# Mutating an antibody Fv against a lytic transglycosylase domain-containing protein

Target, from Sutterellaceae (possibly one domain of the protein): MRKTLILTFILLSNSCFASNFLAGSIYERIANEVGLDPLLLYSVSISESGFAPANKKVKQPWPWAVCSSQGSFFAASKKDAEIEVARLKKMGIKSVDVGLMQVNLLWHSSKIDHKEMFDPEINLRTGAKILKKALDSASGDLVTGIGRYHNWSDSGRQARYALKVLKTYKQLSRQK

Starting Fv, with heavy (HC) and light (LC) chains each numbered sequentially: VH: QVQLQQSDAELVKPGASVKISCKASGYTDTTSQLHWAKQKPEQGLEWIGYILLEIDLIKYNEKFKGKATLTADKSSSTAYMQLNSLTSEDSAVYFCKRGNDKHWGQGTTLTVSS VL: DIQMTQSPASLSVSVGETVTITCRASENVYNSLAWYQQKQGKSPQLLVYAADNLADGVPSRFSGSGSGTQYSLKINSLQSEDFGSYYCQHYNLKARTFGGGTRLEIK

In silico complex, binder last:
């Protein structure tokens, strides 16, 4: 049975909520829990794992995304994503980013079970806490804070990443 | 390091508009937010808004929508704040600052008087 | 919109004393809170960010603490250069809200 990842999107049935597509979502709940703007959290997840499956016109964050030096793999299921991680590890590839927020399994190795990172809520919460810490390290410099989610030390890479995220944020905030 | 130089003090009549500038010198970096704040004499600070020039992202404190307009000129590394329909309540020192707050301008005093 | 209530509004103290200034938010600000010092006629300068991180160059006699809705700035062994005004500030992507300020005067 194919599982469609529409569960990461709340179907908006009321006209009064057409501009707040995150209402009731795991993004809203987790962002409020951690102290983030829900739309920023979503914009980061789109930048990290955005994918449009066949017959879809709009990208959505993908809970079973697997990225490494070998490229990106957008699995159809949790099991397929786990198989891909196992394949990469057998090839000797240590740095693997997984899930909605592209949590790196190597750098979070002390408590990471990579199978848990394909649970959308666990991955999103983990990434949200990392993003919050990155923002806190910058004390109001939005570009530096968002950029540190991607690269902690290289300001050029931070800027390129953060501006990409903020463009998405701006576009989504203007939707009606 | 980066220095933020604001335009000189202004004395203006009620009903006029004024445009205050904030120019970065030294390293020019268009990827940082530039914030504006207001401080009336013997009173606290109020945040007005910010501009992130590289992507035209502008955010205002709701209190200042319609009063303040933020713009910037990327080629000269200069940000601007225009204040419209001035009243005596707009008399204040206005500050610009970059990102993580180590880089504040010196302030621009605006006096709105008949 | 988050309201920031800062106390006391003013404080008169002697060099060598320890001072605590408090800031209460109307709702959880998740440690996105800064403290600023402003000396007479000068622009504000950042002291603390993210509730308890000292900004570069700030003397260790300053410290920030707190979580949730309650935050404090502590100045140990006050020096004569520490007088002036102090402001807390909540910050996020949408807004930045200053507290009402604390004027610290030397006796």
């Amino acid at each position: 049975m194919r599982k469609t990842l529409i569960l990461t999107f709340i179907l908006l049935s009321n006209s009064c909520f057409a501009s707040n597509f995150l209402a009731g979502s795991i993004y809203e709940r987790i962002a409020n829990e951690v102290g983030l703007d829900p739309l920023l959290l979503y914009s980061v997840s789109i930048s990290e794992s955005g994918f449009a499956p066949a017959n879809k016109k709009v990208k959505q964050p993908w809970p079973w995304a697997v990225c490494s030096s070998q490229g990106s793999f957008f699995a159809a299921s949790k099991k397929d994503a786990e198989i891909e991680v196992a394949r990469l590890k057998k090839m000797g590839i240590k740095s693997v980013d997984v899930g909605l927020m592209q949590v790196n399994l190597l750098w979070h190795s002390s408590k990471i079970d990579h199978k848990e990172m394909f649970d959308p809520e666990i991955n999103l919460r983990t990434g949200a806490k990392i993003l919050k810490k990155a923002l806190d390290s910058a004390s109001g410099d939005l570009v530096t804070g968002i950029g540190r989610y991607h690269n902690w030390s290289d300001s050029g890479r931070q800027a390129r990443y953060a501006l990409k995220v903020l463009k998405t944020y701006k576009q989504l905030s203007r939707q009606k | 390091q980066v220095q933020l130089q604001q335009s000189d003090a202004e004395l203006v009549k009620p009903g006029a508009s004024v445009k205050i500038s904030c120019k970065a010198s030294g390293y020019t970096d268009t990827t940082s937010q530039l914030h504006w704040a207001k401080q009336k004499p013997e009173q606290g600070l109020e945040w007005i808004g910010y501009i992130l020039l590289e992507i035209d992202l502008i955010k205002y404190n709701e209190k200042f929508k319609g009063k303040a307009t933020l713009t910037a000129d990327k080629s000269s590394s200069t940000a601007y704040m225009q204040l419209n329909s001035l009243t005596s309540e707009d008399s204040a020192v206005y500050f610009c600052k970059r990102g993580n707050d180590k880089h504040w301008g010196q302030g621009t005093t605006l006096t709105v008087s008949s | 919109d988050i309201q920031m209530t800062q106390s006391p509004a003013s404080l008169s103290v002697s060099v060598g004393e320890t001072v605590t200034i408090t800031c209460r938010a109307s709702e959880n600000v998740y440690n996105s809170l800064a403290w600023y010092q402003q000396k007479q006629g000068k622009s504000p300068q950042l002291l603390v960010y993210a509730a308890d991180n000292l900004a570069d160059g700030v003397p260790s006699r300053f410290s920030g603490s707190g979580s949730g809705t309650q935050y404090s700035l502590k100045i140990n062994s006050l020096q004569s250069e520490d007088f002036g005004s102090y402001y807390c500030q909540h910050y996020n992507l949408k807004a930045r809200t200053f507290g009402g300020g604390t004027r610290l005067e030397i006796k």

All structures and binding effects below are computed, and only experiments could confirm them.

## HC D101E and LC R96T

This mutant was predicted to bind worse than the starting design, which remained the reference. In CDR-L3, threonine lost the arginine's hydrogen bond to the backbone of target G140. In CDR-H3, glutamate gave up a marginal contact with target S139. Either loss may have contributed.

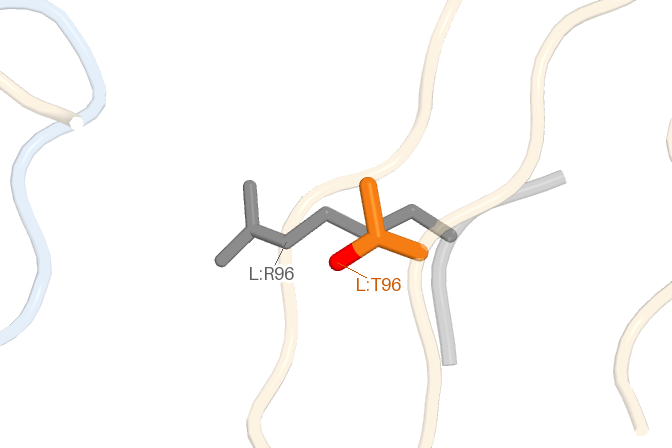
LC R96T, with the old binder overlaid on the new pose and no target residue near enough to draw (in close-ups, old side chains are gray, new ones orange and target residues blue). In every panel, a dashed line is a polar contact in that particular model; the discussion ignores those that don't recur across predictions.

## HC I55Q/N100L and LC S32D

Predicted binding was greatly reduced, and the complex could not be modelled reliably. HC I55 in CDR-H2 had rested against target L163, L166 and K167, a largely nonpolar surface that may suit glutamine poorly. However, LC S32 had hydrogen-bonded to target K132 and HC N100 had skirted the 138–141 loop, so the cause was unresolved.

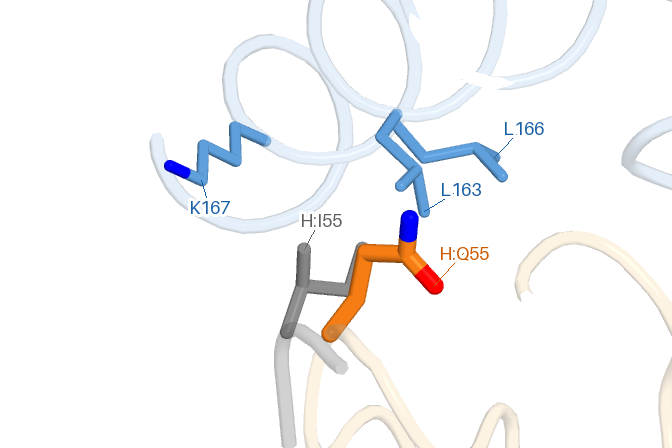
HC I55Q, overlaid on the earlier pose, beside target L163, L166 and K167.

## HC D56T/L57K

The modelled interface deteriorated sharply. Both CDR-H2 residues had engaged target K170, D56 through a backbone hydrogen bond and L57 by packing, and neither replacement kept its interaction. Removing a negative charge and adding a positive one beside a lysine plausibly disfavored this region.

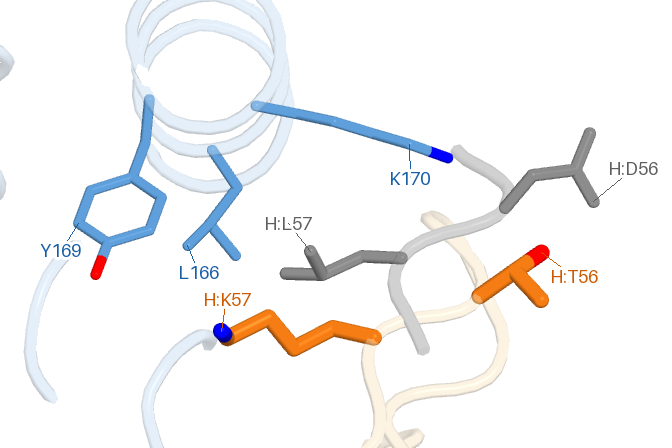
HC D56T/L57K near target L166, Y169 and K170.

## HC L52I and LC R96Q

Predicted binding was essentially unchanged, and the reference was kept. Isoleucine in CDR-H2 lost the leucine's packing against target V143, and glutamine lost the bond to target G140, while LC S32 gained one to target D136. Either the lost contacts mattered little or the gain offset them.

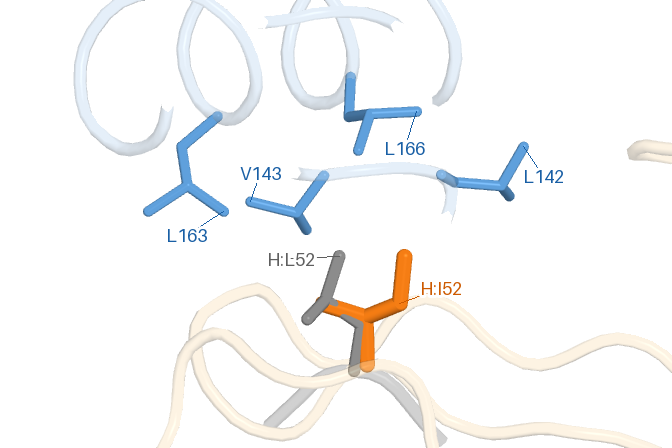
HC L52I among target L142, V143, L163 and L166.

## HC Q33R/H35F/L52I

These mutations were computed to be strongly unfavorable. Q33 in CDR-H1 had packed against target L142 and hydrogen-bonded to its backbone. Arginine instead paired with target D141 and leaned on V143, while position 35 made no lasting contact in either form. Since L52I had been tolerated in the previous mutant, suspicion fell on the loss of Q33 or on phenylalanine disturbing the Fv itself.

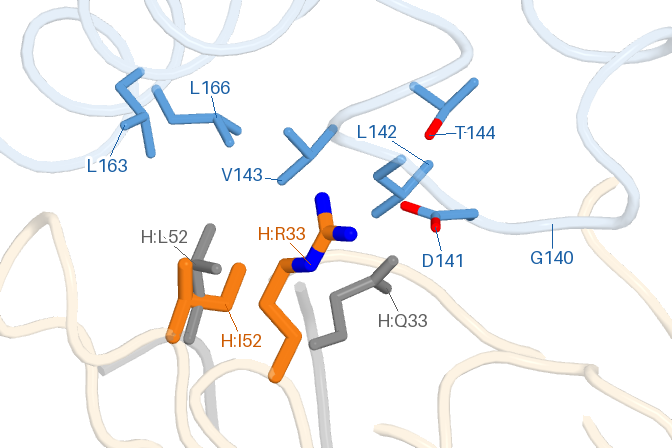
HC Q33R/L52I beside target G140 to T144, L163 and L166.

## HC L57G/N100G and LC Y30L

This mutant was predicted to bind much worse. Y30 in CDR-L1 had covered target V34 and G35 and hydrogen-bonded to the backbone of N32. Leucine kept only the main-chain bond to target K132. Glycine at HC 57 lost the packing against target K170, whereas position 100 stayed peripheral. Stripping contacts from two separate patches probably explained the decline.

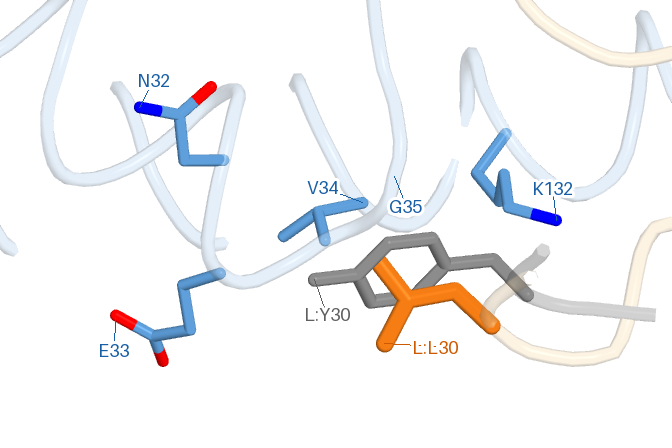
LC Y30L near target N32 to G35 and K132.

## HC T31E/I55L

Predicted binding was reduced. Glutamate in CDR-H1 reached target A159, but leucine at 55 lost the contact with target K167, and neighboring HC D56 lost its bond to K170. Side-chain shape may therefore have mattered at 55, although placing a charge against nonpolar A159 could also have been costly.

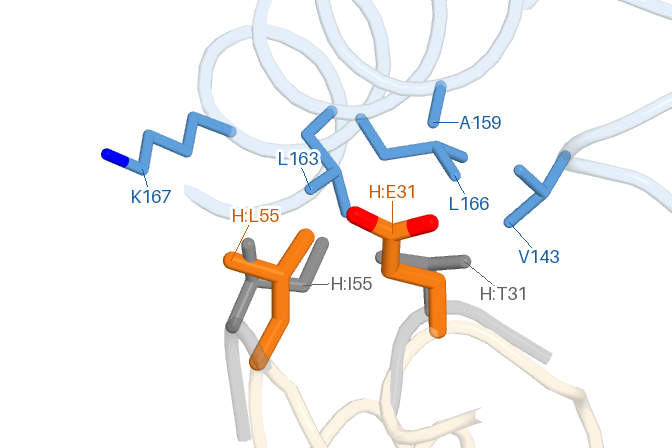
HC T31E/I55L against target V143, A159, L163, L166 and K167.

## LC Y30H/L93I

The modelled interface improved, and this mutant became the reference. Histidine preserved the packing on target V34 and G35 and the main-chain bond to K132, though without the bond to N32 in this model. Isoleucine in CDR-L3 met the same target residues as leucine: D37, L40, L142 and Y169. A flat ring and a branched hydrophobe evidently suited these sites, but the contacts did not explain the gain.

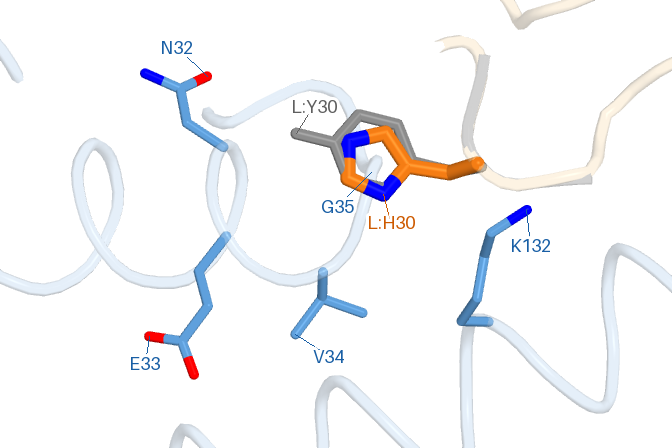
LC Y30H near target N32 to G35 and K132.

## HC I55K and LC I93P

Relative to the new reference, predicted binding fell steeply. Lysine lost the packing on target L166 and K167, perhaps repelled by K167 and K170. Proline left target L40, L142 and Y169 for G35 to D37, and adjacent LC K94 lost its salt bridge to D37. Two hydrophobic anchors had thus been disrupted together.

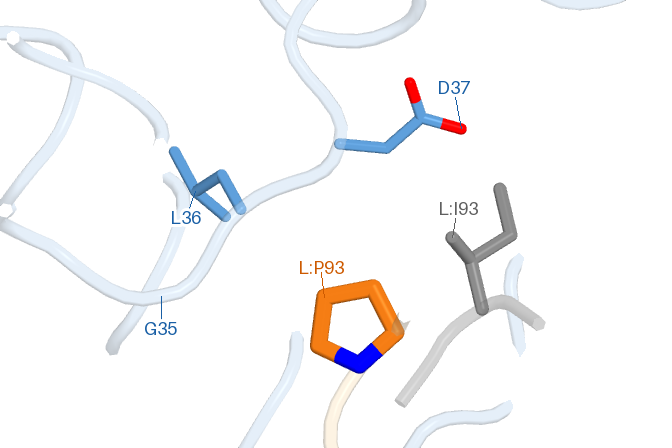
LC I93P beside target G35, L36 and D37, with the old binder overlaid on the new pose.

## HC L52V/I55W

This pair was computed to be highly unfavorable and gave no trustworthy pose. Valine may have been too short to reach target V143 as leucine had, and tryptophan too bulky for the isoleucine's place against target L166 and K167.

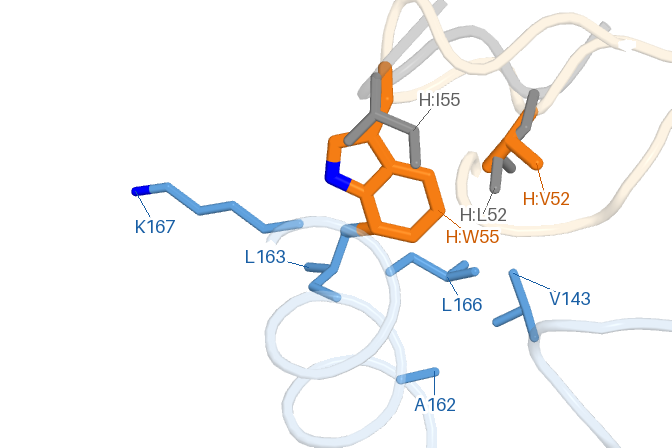
HC L52V/I55W with target V143, A162, L163, L166 and K167.

## HC Y50I and LC H30Q/A50Y

The mutant was predicted to bind far worse, again with an uncertain pose. LC A50 in CDR-L2 had sat against target D136, where tyrosine might have been crowded. The other mutations removed rings, one lying on target V34 and G35 (LC H30) and one only brushing L142 (HC Y50).

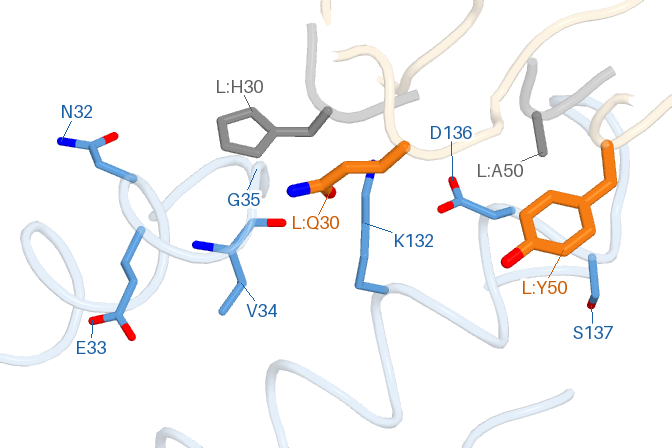
LC H30Q/A50Y near target N32 to G35, K132, D136 and S137.

## HC I55D and LC H30T/A50H

The modelled interface deteriorated markedly despite new LC contacts. Histidine at 50 packed against target K132, K133 and D136 and hydrogen-bonded to D136, while threonine added a bond to K132 but lost V34. Aspartate, however, barely reached target K170, and HC L52, D56 and L57 lost their contacts too. The polar gains apparently could not compensate for releasing CDR-H2.

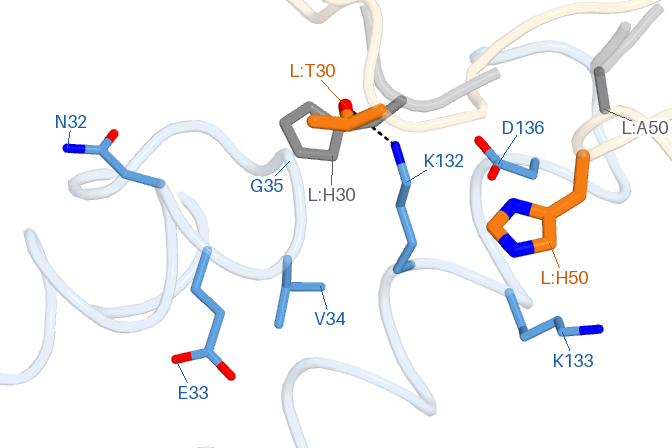
LC H30T/A50H near target N32 to G35, K132, K133 and D136.

## HC L57F and LC S32P/I93L

Predicted binding was much reduced. Phenylalanine extended its packing to target L166 and Y169, but proline could not donate the serine's hydrogen bond to target K132, and LC A50 lost D136. Leucine at 93 missed target D37 and L40, both of which it had reached in the starting design, suggesting that the other mutations had shifted the fit.

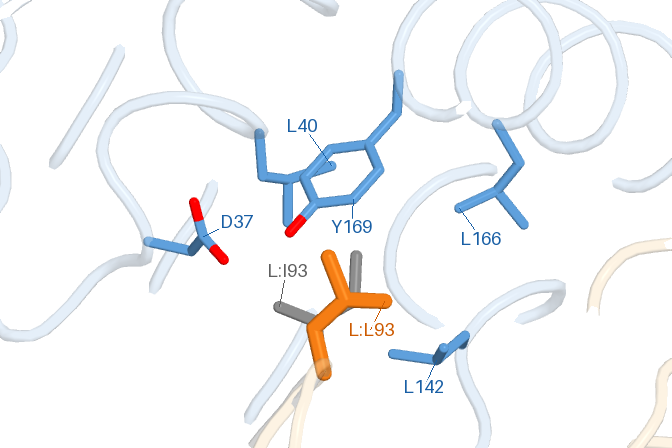
LC I93L among target D37, L40, L142, L166 and Y169.

## HC T31P/L52N and LC A50G

This combination was computed to be very unfavorable, leaving the binding geometry in doubt. Asparagine put a polar group where leucine had met target V143, glycine removed the methyl facing target D136, and proline may have distorted CDR-H1. Their effects could not be separated.

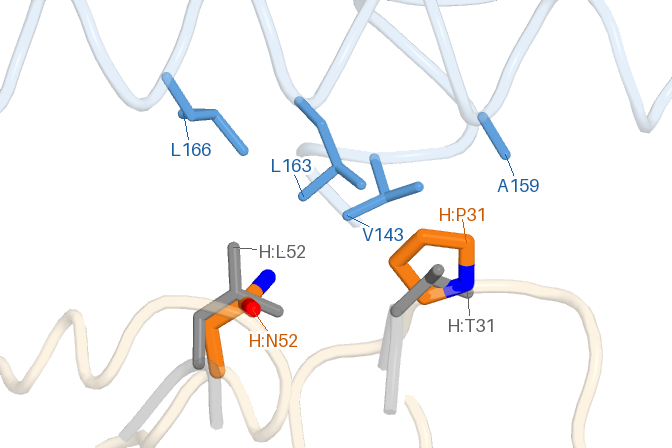
HC T31P/L52N near target V143, A159, L163 and L166.

## HC N100G and LC S32D/R96K

Predicted binding was improved, and all three mutations passed into the reference. Aspartate turned the hydrogen bond with target K132 into a salt bridge, despite the nearby negative charge of D136. Glycine exchanged packing on target D141 for a main-chain bond to S139, perhaps by allowing a closer approach. Lysine made no persistent contact, but HC Q33 now bonded to the backbone of target G140, and HC T31 replaced L52 against V143. S32D and N100G had each appeared in a much poorer mutant, showing how accompanying mutations can obscure a residue's value.

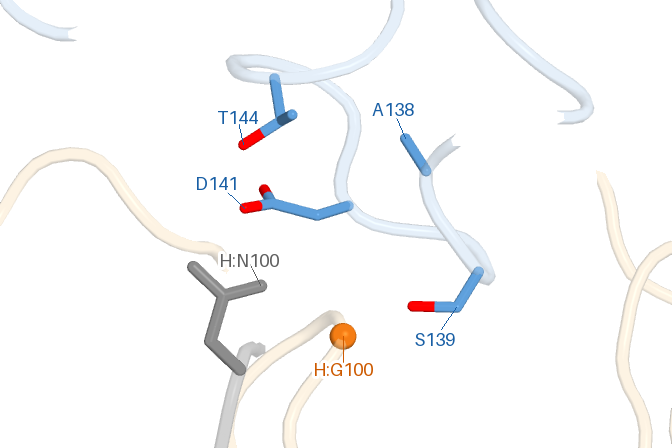
HC N100G beside target A138, S139, D141 and T144.

## HC T31Y/S32R/G99D

This mutant was predicted to bind worse than the updated reference. Tyrosine spread from target V143 onto A159 and L163, and arginine formed a salt bridge with D141. However, aspartate in CDR-H3 brought a like charge beside D141 and bonded to the backbone of target L142, while HC Q33 lost both its hydrogen bonds. Repulsion and displacement of Q33 may have outweighed the additions.

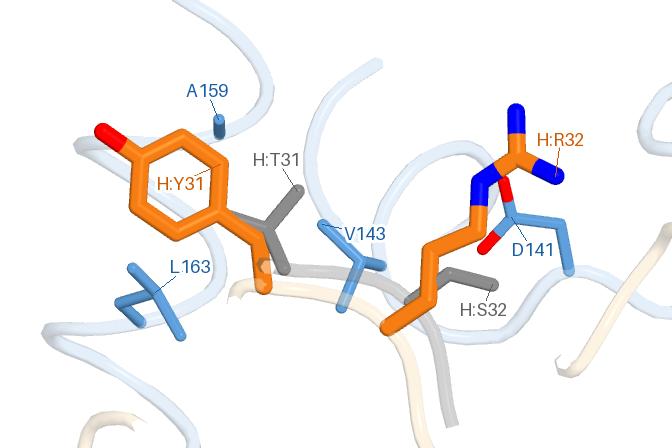
HC T31Y/S32R with target D141, V143, A159 and L163.

## The final design

The best design combined HC N100G with LC Y30H/S32D/L93I/R96K. It was predicted to bind far better than the starting Fv, and its interface was modelled with confidence.

Final sequence: VH: QVQLQQSDAELVKPGASVKISCKASGYTDTTSQLHWAKQKPEQGLEWIGYILLEIDLIKYNEKFKGKATLTADKSSSTAYMQLNSLTSEDSAVYFCKRGGDKHWGQGTTLTVSS VL: DIQMTQSPASLSVSVGETVTITCRASENVHNDLAWYQQKQGKSPQLLVYAADNLADGVPSRFSGSGSGTQYSLKINSLQSEDFGSYYCQHYNIKAKTFGGGTRLEIK

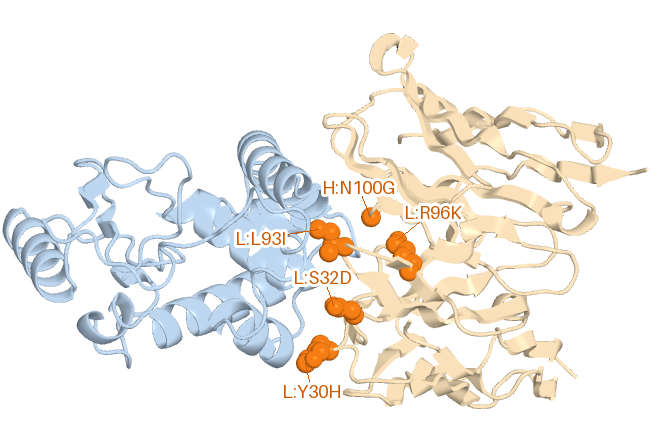
The final complex, with the target pale blue, the binder pale orange and side chains that differ from the start as orange spheres.

## What the predictions favored

The models favored branched hydrophobes at two anchors: HC I55 against target L166 and K167, and LC I93 against L40, L142 and Y169. Every mutant that replaced HC I55 fared worse, although none changed it alone. Beside these anchors, HC D56 and L57 held target K170, and LC K94 paired with target D37.

At the target's 139–142 loop, the preferred design made backbone hydrogen bonds through glutamine at HC 33 and glycine at HC 100, while arginine at LC 96 was dispensable. Elsewhere it placed a flat ring at LC 30 over target V34 and G35, a carboxylate at LC 32 facing K132, and a small alanine at LC 50 against D136.

Because the mutations came in groups, the warnings were tentative. The predictions argued against polar or bulky residues at HC 55, lysines near target K170, proline at LC 32 or 93, and new contacts gained at the expense of HC Q33 or CDR-H2.